Biochemist: The target is pyridoxamine 5'-phosphate oxidase, with this sequence: MPTDTFRAIELLGRIPYGRVSASRRALPFTTVTRHLVLDDGRLMLRLHRGYDYHRALDGSVVAYEADNVNSGAADTWSVQFTGTARVAAPAAAERERFGATPRLADGEPFDPVFLRIEPEFVTLHWLTEVPAHHLAHSA

The starting design is a 69-residue minibinder: SEAIAAARVLLKLFEEAGDDQRSIDGAKAASRVFLRLQGVKLSPDFLKQSPERVKEILREQLAKLKAAQ

In silico complex, binder last:
């Protein structure tokens, strides 16, 4: 359904990070990545090459998840999908949209590598009408 | 018909966003993808345009889709 796809793109466009999960040597792993939604609805991820996760992700079916949990909002949402990830260079305009990299990753200079995913089997979840418990944040 | 439903959802996303900048940014990103898939030519600064201007573009496309039904 294309409406759920556009709702998911809207949510992914609100925040710059999500989590990609896959298997490496039959063991699951999850890592945080910077993402952009591309003009064709695919996701592009930016990772640190030195962590080496891109080698396990390239050519793999992955899960991707993003959410606003721990944002302080009472109502929370999550987006999840699967897809095949491929190492890919961003176009110049896409590189500009990613913006500057972090300077360091675990004390080493950040060295970007990028992957592209076509989302499939998109699922949205909402937790709403959350009871108040003096949890509102003051401006 | 799917395109008409998508255009309506996108317009609703702007109404739900109100003044929340993160929600506006998301609605613009989703609108850009939709309009590109519809073959609409967009300016290079589309994402910098006001929510009102983006909604106007969406309404124009929705009218074209309804007329082609």
């Amino acid at each position: 359904m294309p409406t759920d796809t556009f709702r998911a793109i809207e949510l992914l466009g609100r925040i710059p990070y999500g989590r990609v999960s896959a298997s490496r040597r039959a063991l699951p792993f999850t890592t945080v990545t910077r993402h952009l939604v591309l003009d064709d609805g695919r996701l592009m991820l930016r990772l640190h090459r030195g962590y080496d996760y891109h080698r396990a992700l390239d050519g793999s079916v992955v899960a991707y998840e993003a959410d606003n949990v721990n944002s302080g909002a009472a109502d929370t949402w999550s987006v999840q999908f699967t897809g095949t990830a491929r190492v890919a260079a961003p176009a110049a305009a896409e590189r500009e949209r990613f913006g500057a990299t972090p300077r360091l990753a675990d004390g080493e200079p950040f060295d970007p590598v990028f992957l592209r995913i076509e989302p499939e089997f998109v699922t949205l979840h909402w937790l709403t009408e959350v009871p108040a418990h003096h949890l509102a944040h003051s401006a | 018909s799917e395109a008409i439903a998508a255009a309506r959802v996108l317009l609703k996303l702007f109404e739900e966003a109100g003044d929340d900048q993160r929600s506006i940014d998301g609605a613009k990103a989703a609108s850009r993808v939709f309009l590109r898939l519809q073959g609409v030519k967009l300016s290079p600064d589309f994402l910098k345009q006001s929510p009102e201007r983006v909604k106007e573009i969406l309404r124009e496309q929705l009218a074209k889709l309804k007329a082609a039904q």

How does it sit on the target?

Structural biologist: All the structures and outcomes here come from computational assessment of the interface, not from experiments. Two binder helices lie against a helix near the start of the target chain. From the first, Ala6 meets target Phe6, Val9 meets target Thr3 and Arg7, and Leu13 rests on target Glu10. From the second, Ala30, Val33 and Phe34 cover the target's Phe6 and Ile9 patch. Binder Arg22 lies against target Arg14, while binder Arg32 and Arg36 form salt bridges with Asp39 in a target loop.

Biochemist: Each round makes a change to the best design so far, the template. What does A6L do in the first helix?

Structural biologist: Predicted binding is much weaker. Binder Ala6 sits against target Phe6, and with leucine the binder cannot be placed reliably. A space that suits a methyl group probably cannot take the larger side chain.

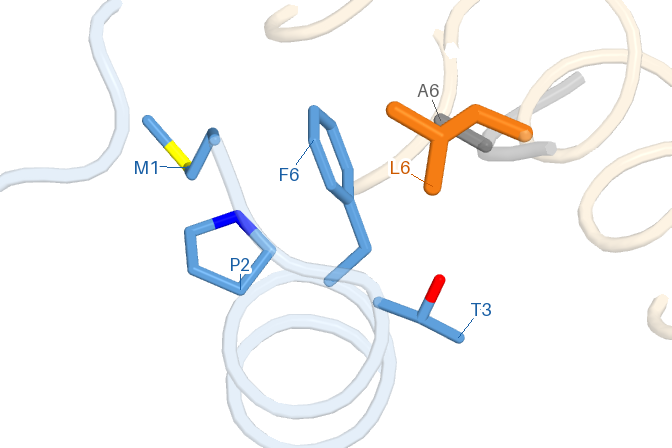
A6L, with the old side chain in gray, the new one in orange, and target Met1, Pro2, Thr3 and Phe6 in blue. These views use one predicted model apiece and draw its polar contacts as dashes; the discussion ignores those that don't recur across predictions.

Biochemist: What about S23G, in the second helix?

Structural biologist: That is a predicted loss. Binder Ser23 only grazes target Glu10 and Arg14, yet the glycine variant has no dependable placement. Glycine's flexibility may make the helix less stable.

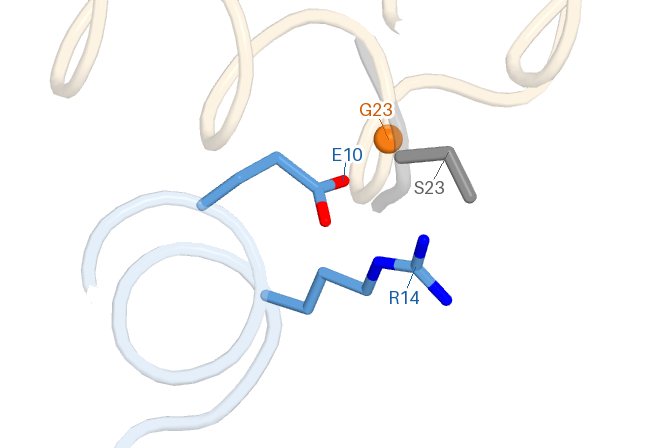
S23G beside target Glu10 and Arg14.

Biochemist: How does V33I fare?

Structural biologist: The modelled interaction gets much weaker. Binder Val33 nestles among target Phe6, Ile9, Asp39 and Gly41. Isoleucine adds just one carbon, but the binding arrangement becomes uncertain, suggesting a site that is sensitive to shape.

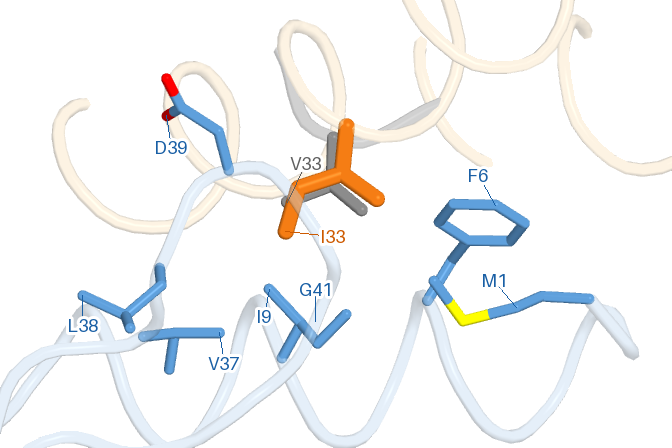
V33I among target residues including Phe6, Ile9, Asp39 and Gly41.

Biochemist: And A5Y, back in the first helix?

Structural biologist: It brings a large predicted loss. Binder Ala5 has only glancing contact with target Thr3, and tyrosine gives no trustworthy model of the complex. The ring may be too bulky there, though so faint a contact offers little explanation.

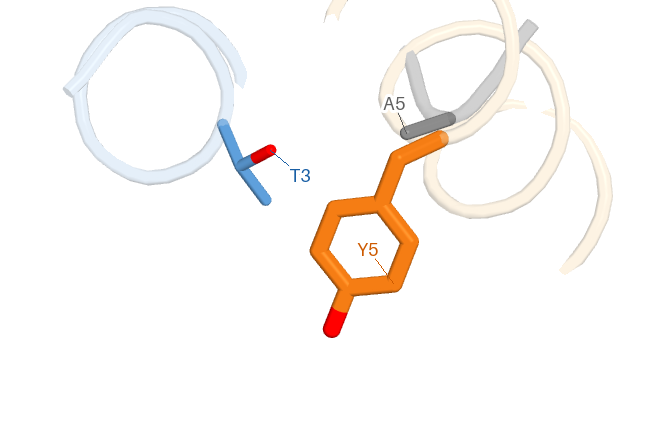
A5Y near target Thr3.

Biochemist: What happens when D25R reverses a charge on the second helix?

Structural biologist: Predicted binding becomes far weaker. Binder Asp25 just brushes target Gly13, and the arginine variant has no well-defined position. No salt bridge to the target is being removed, so the cause is unclear.

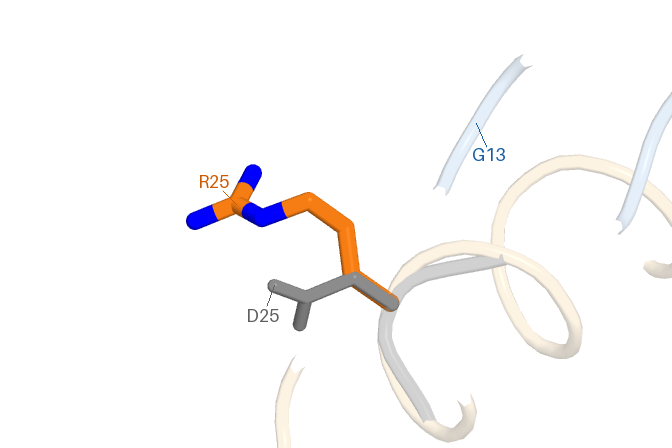
D25R laid onto the earlier design's pose, near target Gly13.

Biochemist: And D25H at the same position?

Structural biologist: This is also a predicted loss, though a smaller one. Histidine keeps the faint contact with target Gly13, so the contacts don't explain it. Both replacements remove a negative charge, which may matter to the binder's own helix or to longer-range attraction.

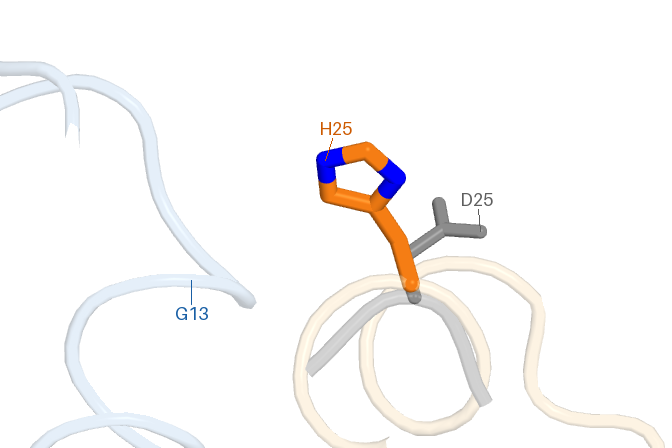
D25H near target Gly13.

Biochemist: What does E2K do at the start of the first helix?

Structural biologist: The modelled interaction gets weaker. Binder Glu2 lightly touches target Met1 and Pro2, whereas lysine makes no lasting contact. That small difference leaves the reason uncertain.

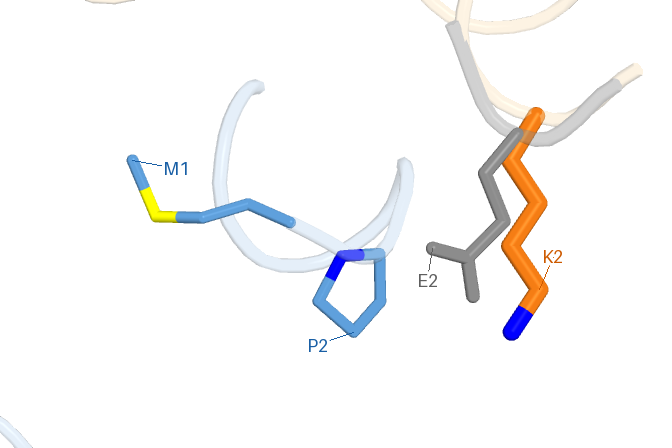
E2K with target Met1 and Pro2.

Biochemist: How about A30F, in the second helix?

Structural biologist: The predicted loss is large. Binder Ala30 lies against Ile9 and Glu10 on the target helix, and with phenylalanine no reliable arrangement emerges. The helices probably approach too closely here to admit a ring.

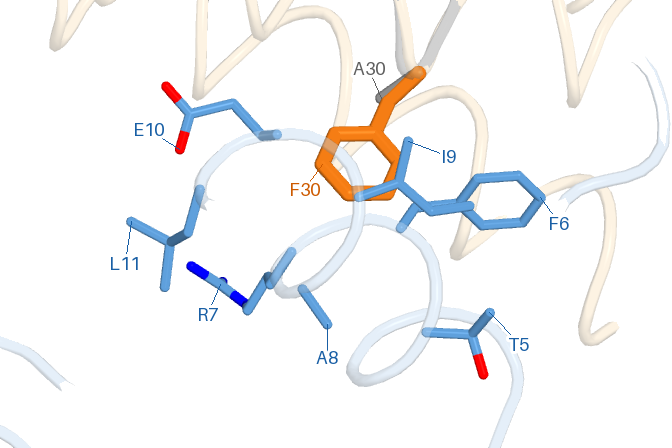
A30F laid onto the earlier design's pose, with target residues including Phe6, Ile9 and Glu10.

Biochemist: What comes of L13F, in the first helix?

Structural biologist: Predicted binding is much stronger, and this becomes the template. Binder Leu13 rests on target Glu10; phenylalanine keeps that contact and also reaches target Phe6 and Arg7. Its broad ring plausibly fits against both the target's aromatic ring and the nonpolar stretches of those charged side chains.

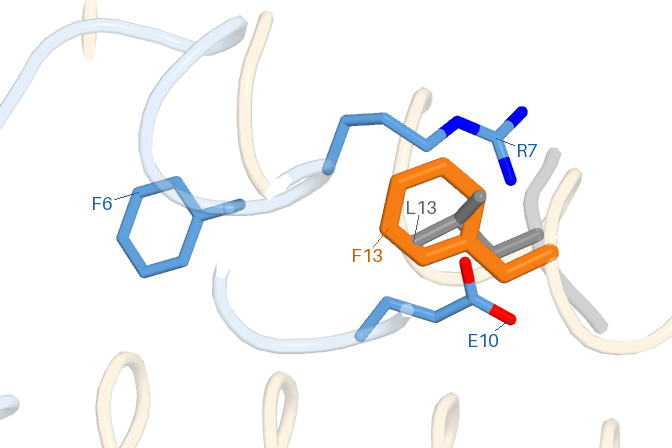
L13F with target Phe6, Arg7 and Glu10.

Biochemist: With L13F carried forward, what does R22D do?

Structural biologist: Predicted binding is about the same, so the template keeps arginine. Binder Arg22, in the second helix, now hydrogen-bonds to the backbone of target Arg14, while aspartate simply rests against that residue. Neither the bond nor the positive charge appears essential.

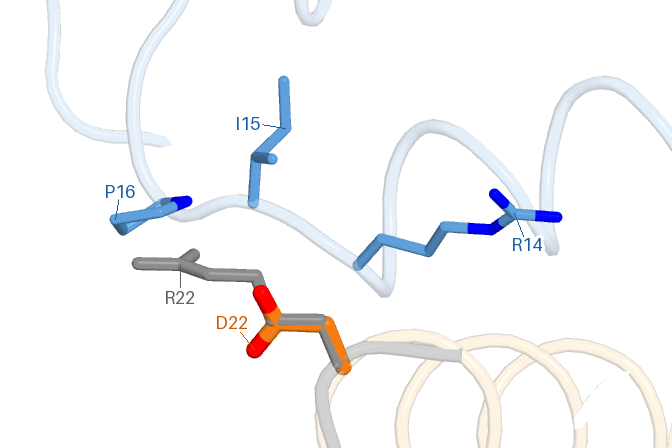
R22D beside target Arg14, Ile15 and Pro16.

Biochemist: And G26Y, one turn along that helix?

Structural biologist: It makes the modelled interaction far weaker. Binder Gly26 skims target Glu10, Gly13 and Arg14, and the tyrosine variant cannot be positioned with any certainty. Glycine's light contact may reflect its tiny size, with no real cavity to fill.

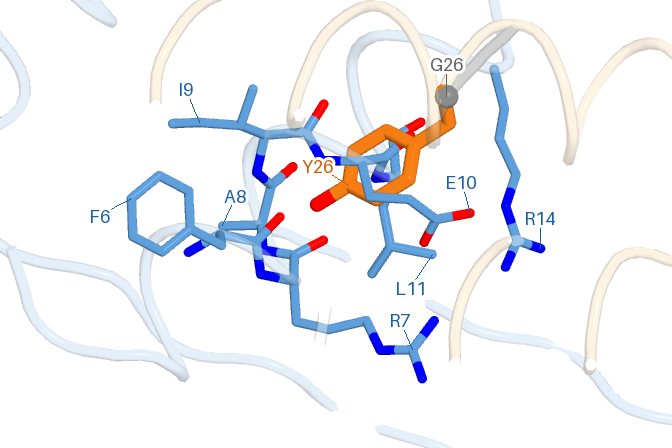
G26Y laid onto the earlier design's pose, with target residues including Ile9, Glu10 and Arg14.

Biochemist: F34Y adds a hydroxyl in the second helix. What follows?

Structural biologist: There is no clear predicted gain or loss, and the template stays. Either ring lies against target Phe6, although in the variant binder Val33 loses touch with that residue. The preserved aromatic contact may be why tyrosine is tolerated.

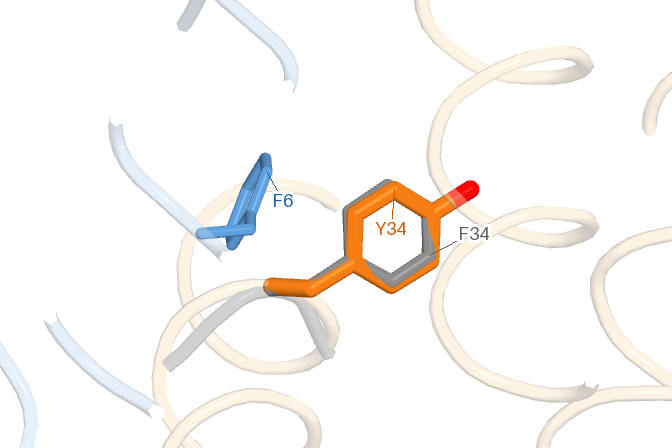
F34Y next to target Phe6.

Biochemist: How does the round with V33N go?

Structural biologist: Predicted binding is much weaker. In this template, binder Val33 contacts target Met1, Phe6, Ile9, Asp39 and Gly41; with asparagine, the complex is poorly defined. A polar amide in that largely nonpolar setting would probably shed water without finding replacement hydrogen bonds.

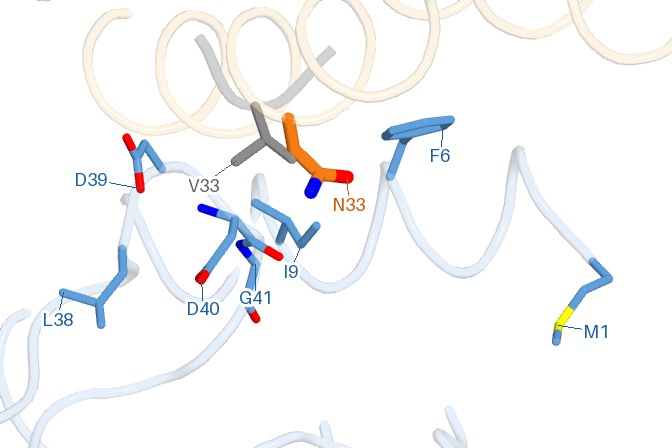
V33N among target residues including Met1, Phe6, Ile9, Asp39 and Gly41.

Biochemist: What about R32N, next door?

Structural biologist: That gives a predicted gain, and it joins L13F in the template. Binder Arg32 forms a salt bridge with target Asp39 but also sits near the positive target Arg97. Asparagine hydrogen-bonds to the same aspartate without that like-charge pairing. Relief of repulsion may outweigh losing both the salt bridge and binder Val33's contacts with target Met1, Phe6 and Asp39.

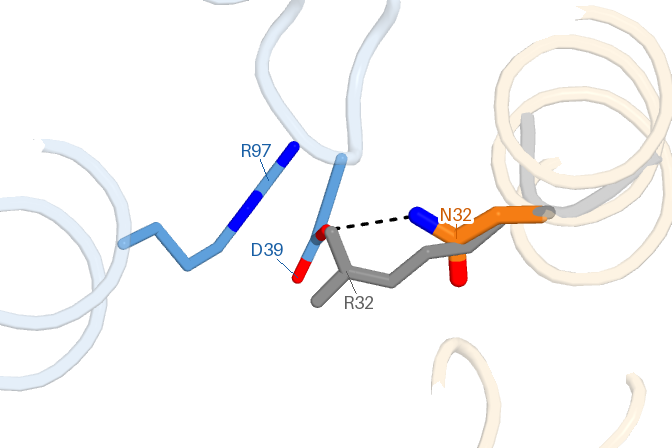
R32N with target Asp39 and Arg97.

Biochemist: On the L13F/R32N template, what does A30I do?

Structural biologist: The modelled interaction gets much weaker. Isoleucine keeps alanine's contacts with target Ile9 and Glu10 and adds target Phe6. Binder Leu10 also reaches target Phe6, and binder Val33 reaches target Asp40. However, binder Val9, Val33 and Leu37 lose target Thr3, Ile9 and Met1, respectively. As with phenylalanine here, extra bulk seems to disturb the wider fit.

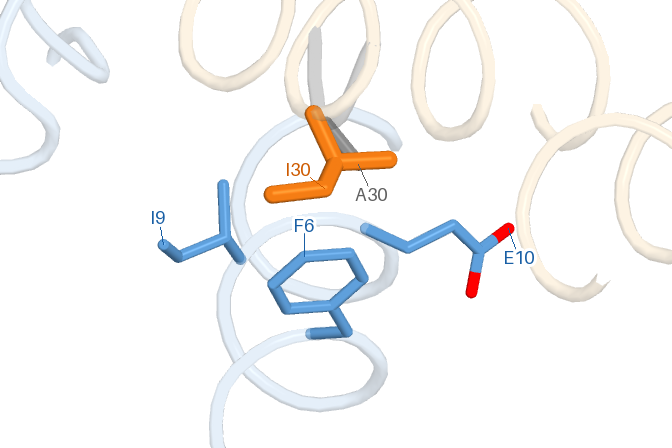
A30I with target Phe6, Ile9 and Glu10.

Biochemist: And L47K, in a binder loop?

Structural biologist: Predicted binding is weaker. Binder Leu47 leans against target Arg97, whereas lysine puts a positive charge close to it. Trading a packing contact for repulsion is the likely cost, consistent with the reading of R32N.

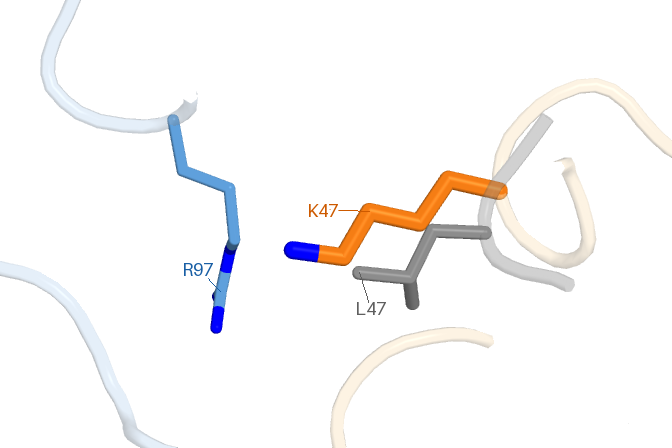
L47K beside target Arg97.

Biochemist: What is the effect of E2R?

Structural biologist: The modelled interaction is essentially unchanged, so the change is not kept. Binder Glu2 now rests on target Met1, and arginine has no persistent contact. Lysine also loses contact, on the earlier template, but brings a predicted loss. Neither lost contact nor charge reversal alone explains both results.

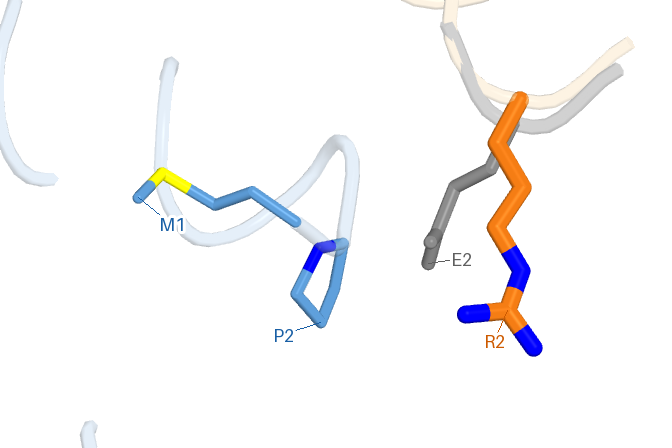
E2R with target Met1 and Pro2.

Biochemist: How does V33L compare with the template?

Structural biologist: It is a predicted loss. Binder Val33 sits against target Ile9 and Gly41; leucine keeps the glycine contact but trades the isoleucine for target Phe6 and Asp40. Binder Ala30 also loses target Ile9, although binder Arg22 gains a hydrogen bond to the backbone of target Arg14. Together with V33I and V33N, this suggests that the site favors valine's compact, nonpolar shape.

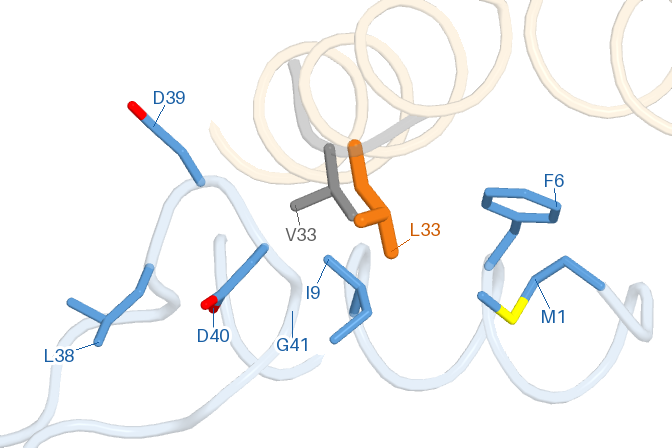
V33L among target residues including Phe6, Ile9, Asp40 and Gly41.

Biochemist: Which design comes out best overall?

Structural biologist: It is L13F/R32N, with much stronger predicted binding than the start and a confidently modelled interface. Its sequence is: SEAIAAARVLLKFFEEAGDDQRSIDGAKAASNVFLRLQGVKLSPDFLKQSPERVKEILREQLAKLKAAQ

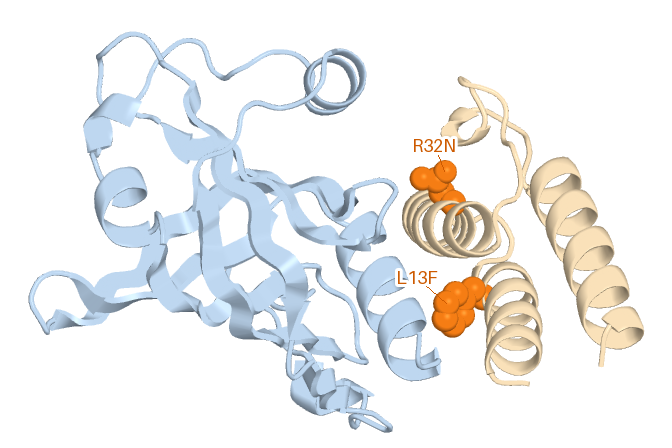
The whole final complex, with the target in pale blue, the binder in pale orange and the L13F/R32N side chains as orange spheres.

Biochemist: So what does this target want from a binder?

Structural biologist: The predictions favor a close, nonpolar fit around target Phe6 and Ile9. On the binder, that means phenylalanine at position 13, spanning target Phe6, Arg7 and Glu10, small alanines at 6 and 30, and valine at 33. Either phenylalanine or tyrosine serves at 34.

Around that core, the predictions favor a neutral hydrogen-bonding side chain at binder position 32, facing target Asp39, and leucine over lysine at 47, beside target Arg97. The final model also has salt bridges from binder Glu16 to target Arg7 and from binder Arg36 to target Asp39, while binder Val9 and Leu37 rest on target Thr3 and Met1, respectively. No round tests those positions directly.

The predictions disfavor extra bulk at binder positions 5, 6, 26 and 30, a larger or polar residue at 33, and positive charge near target Arg97. They also favor keeping binder Ser23 and Asp25, even though both make only light contact with the target.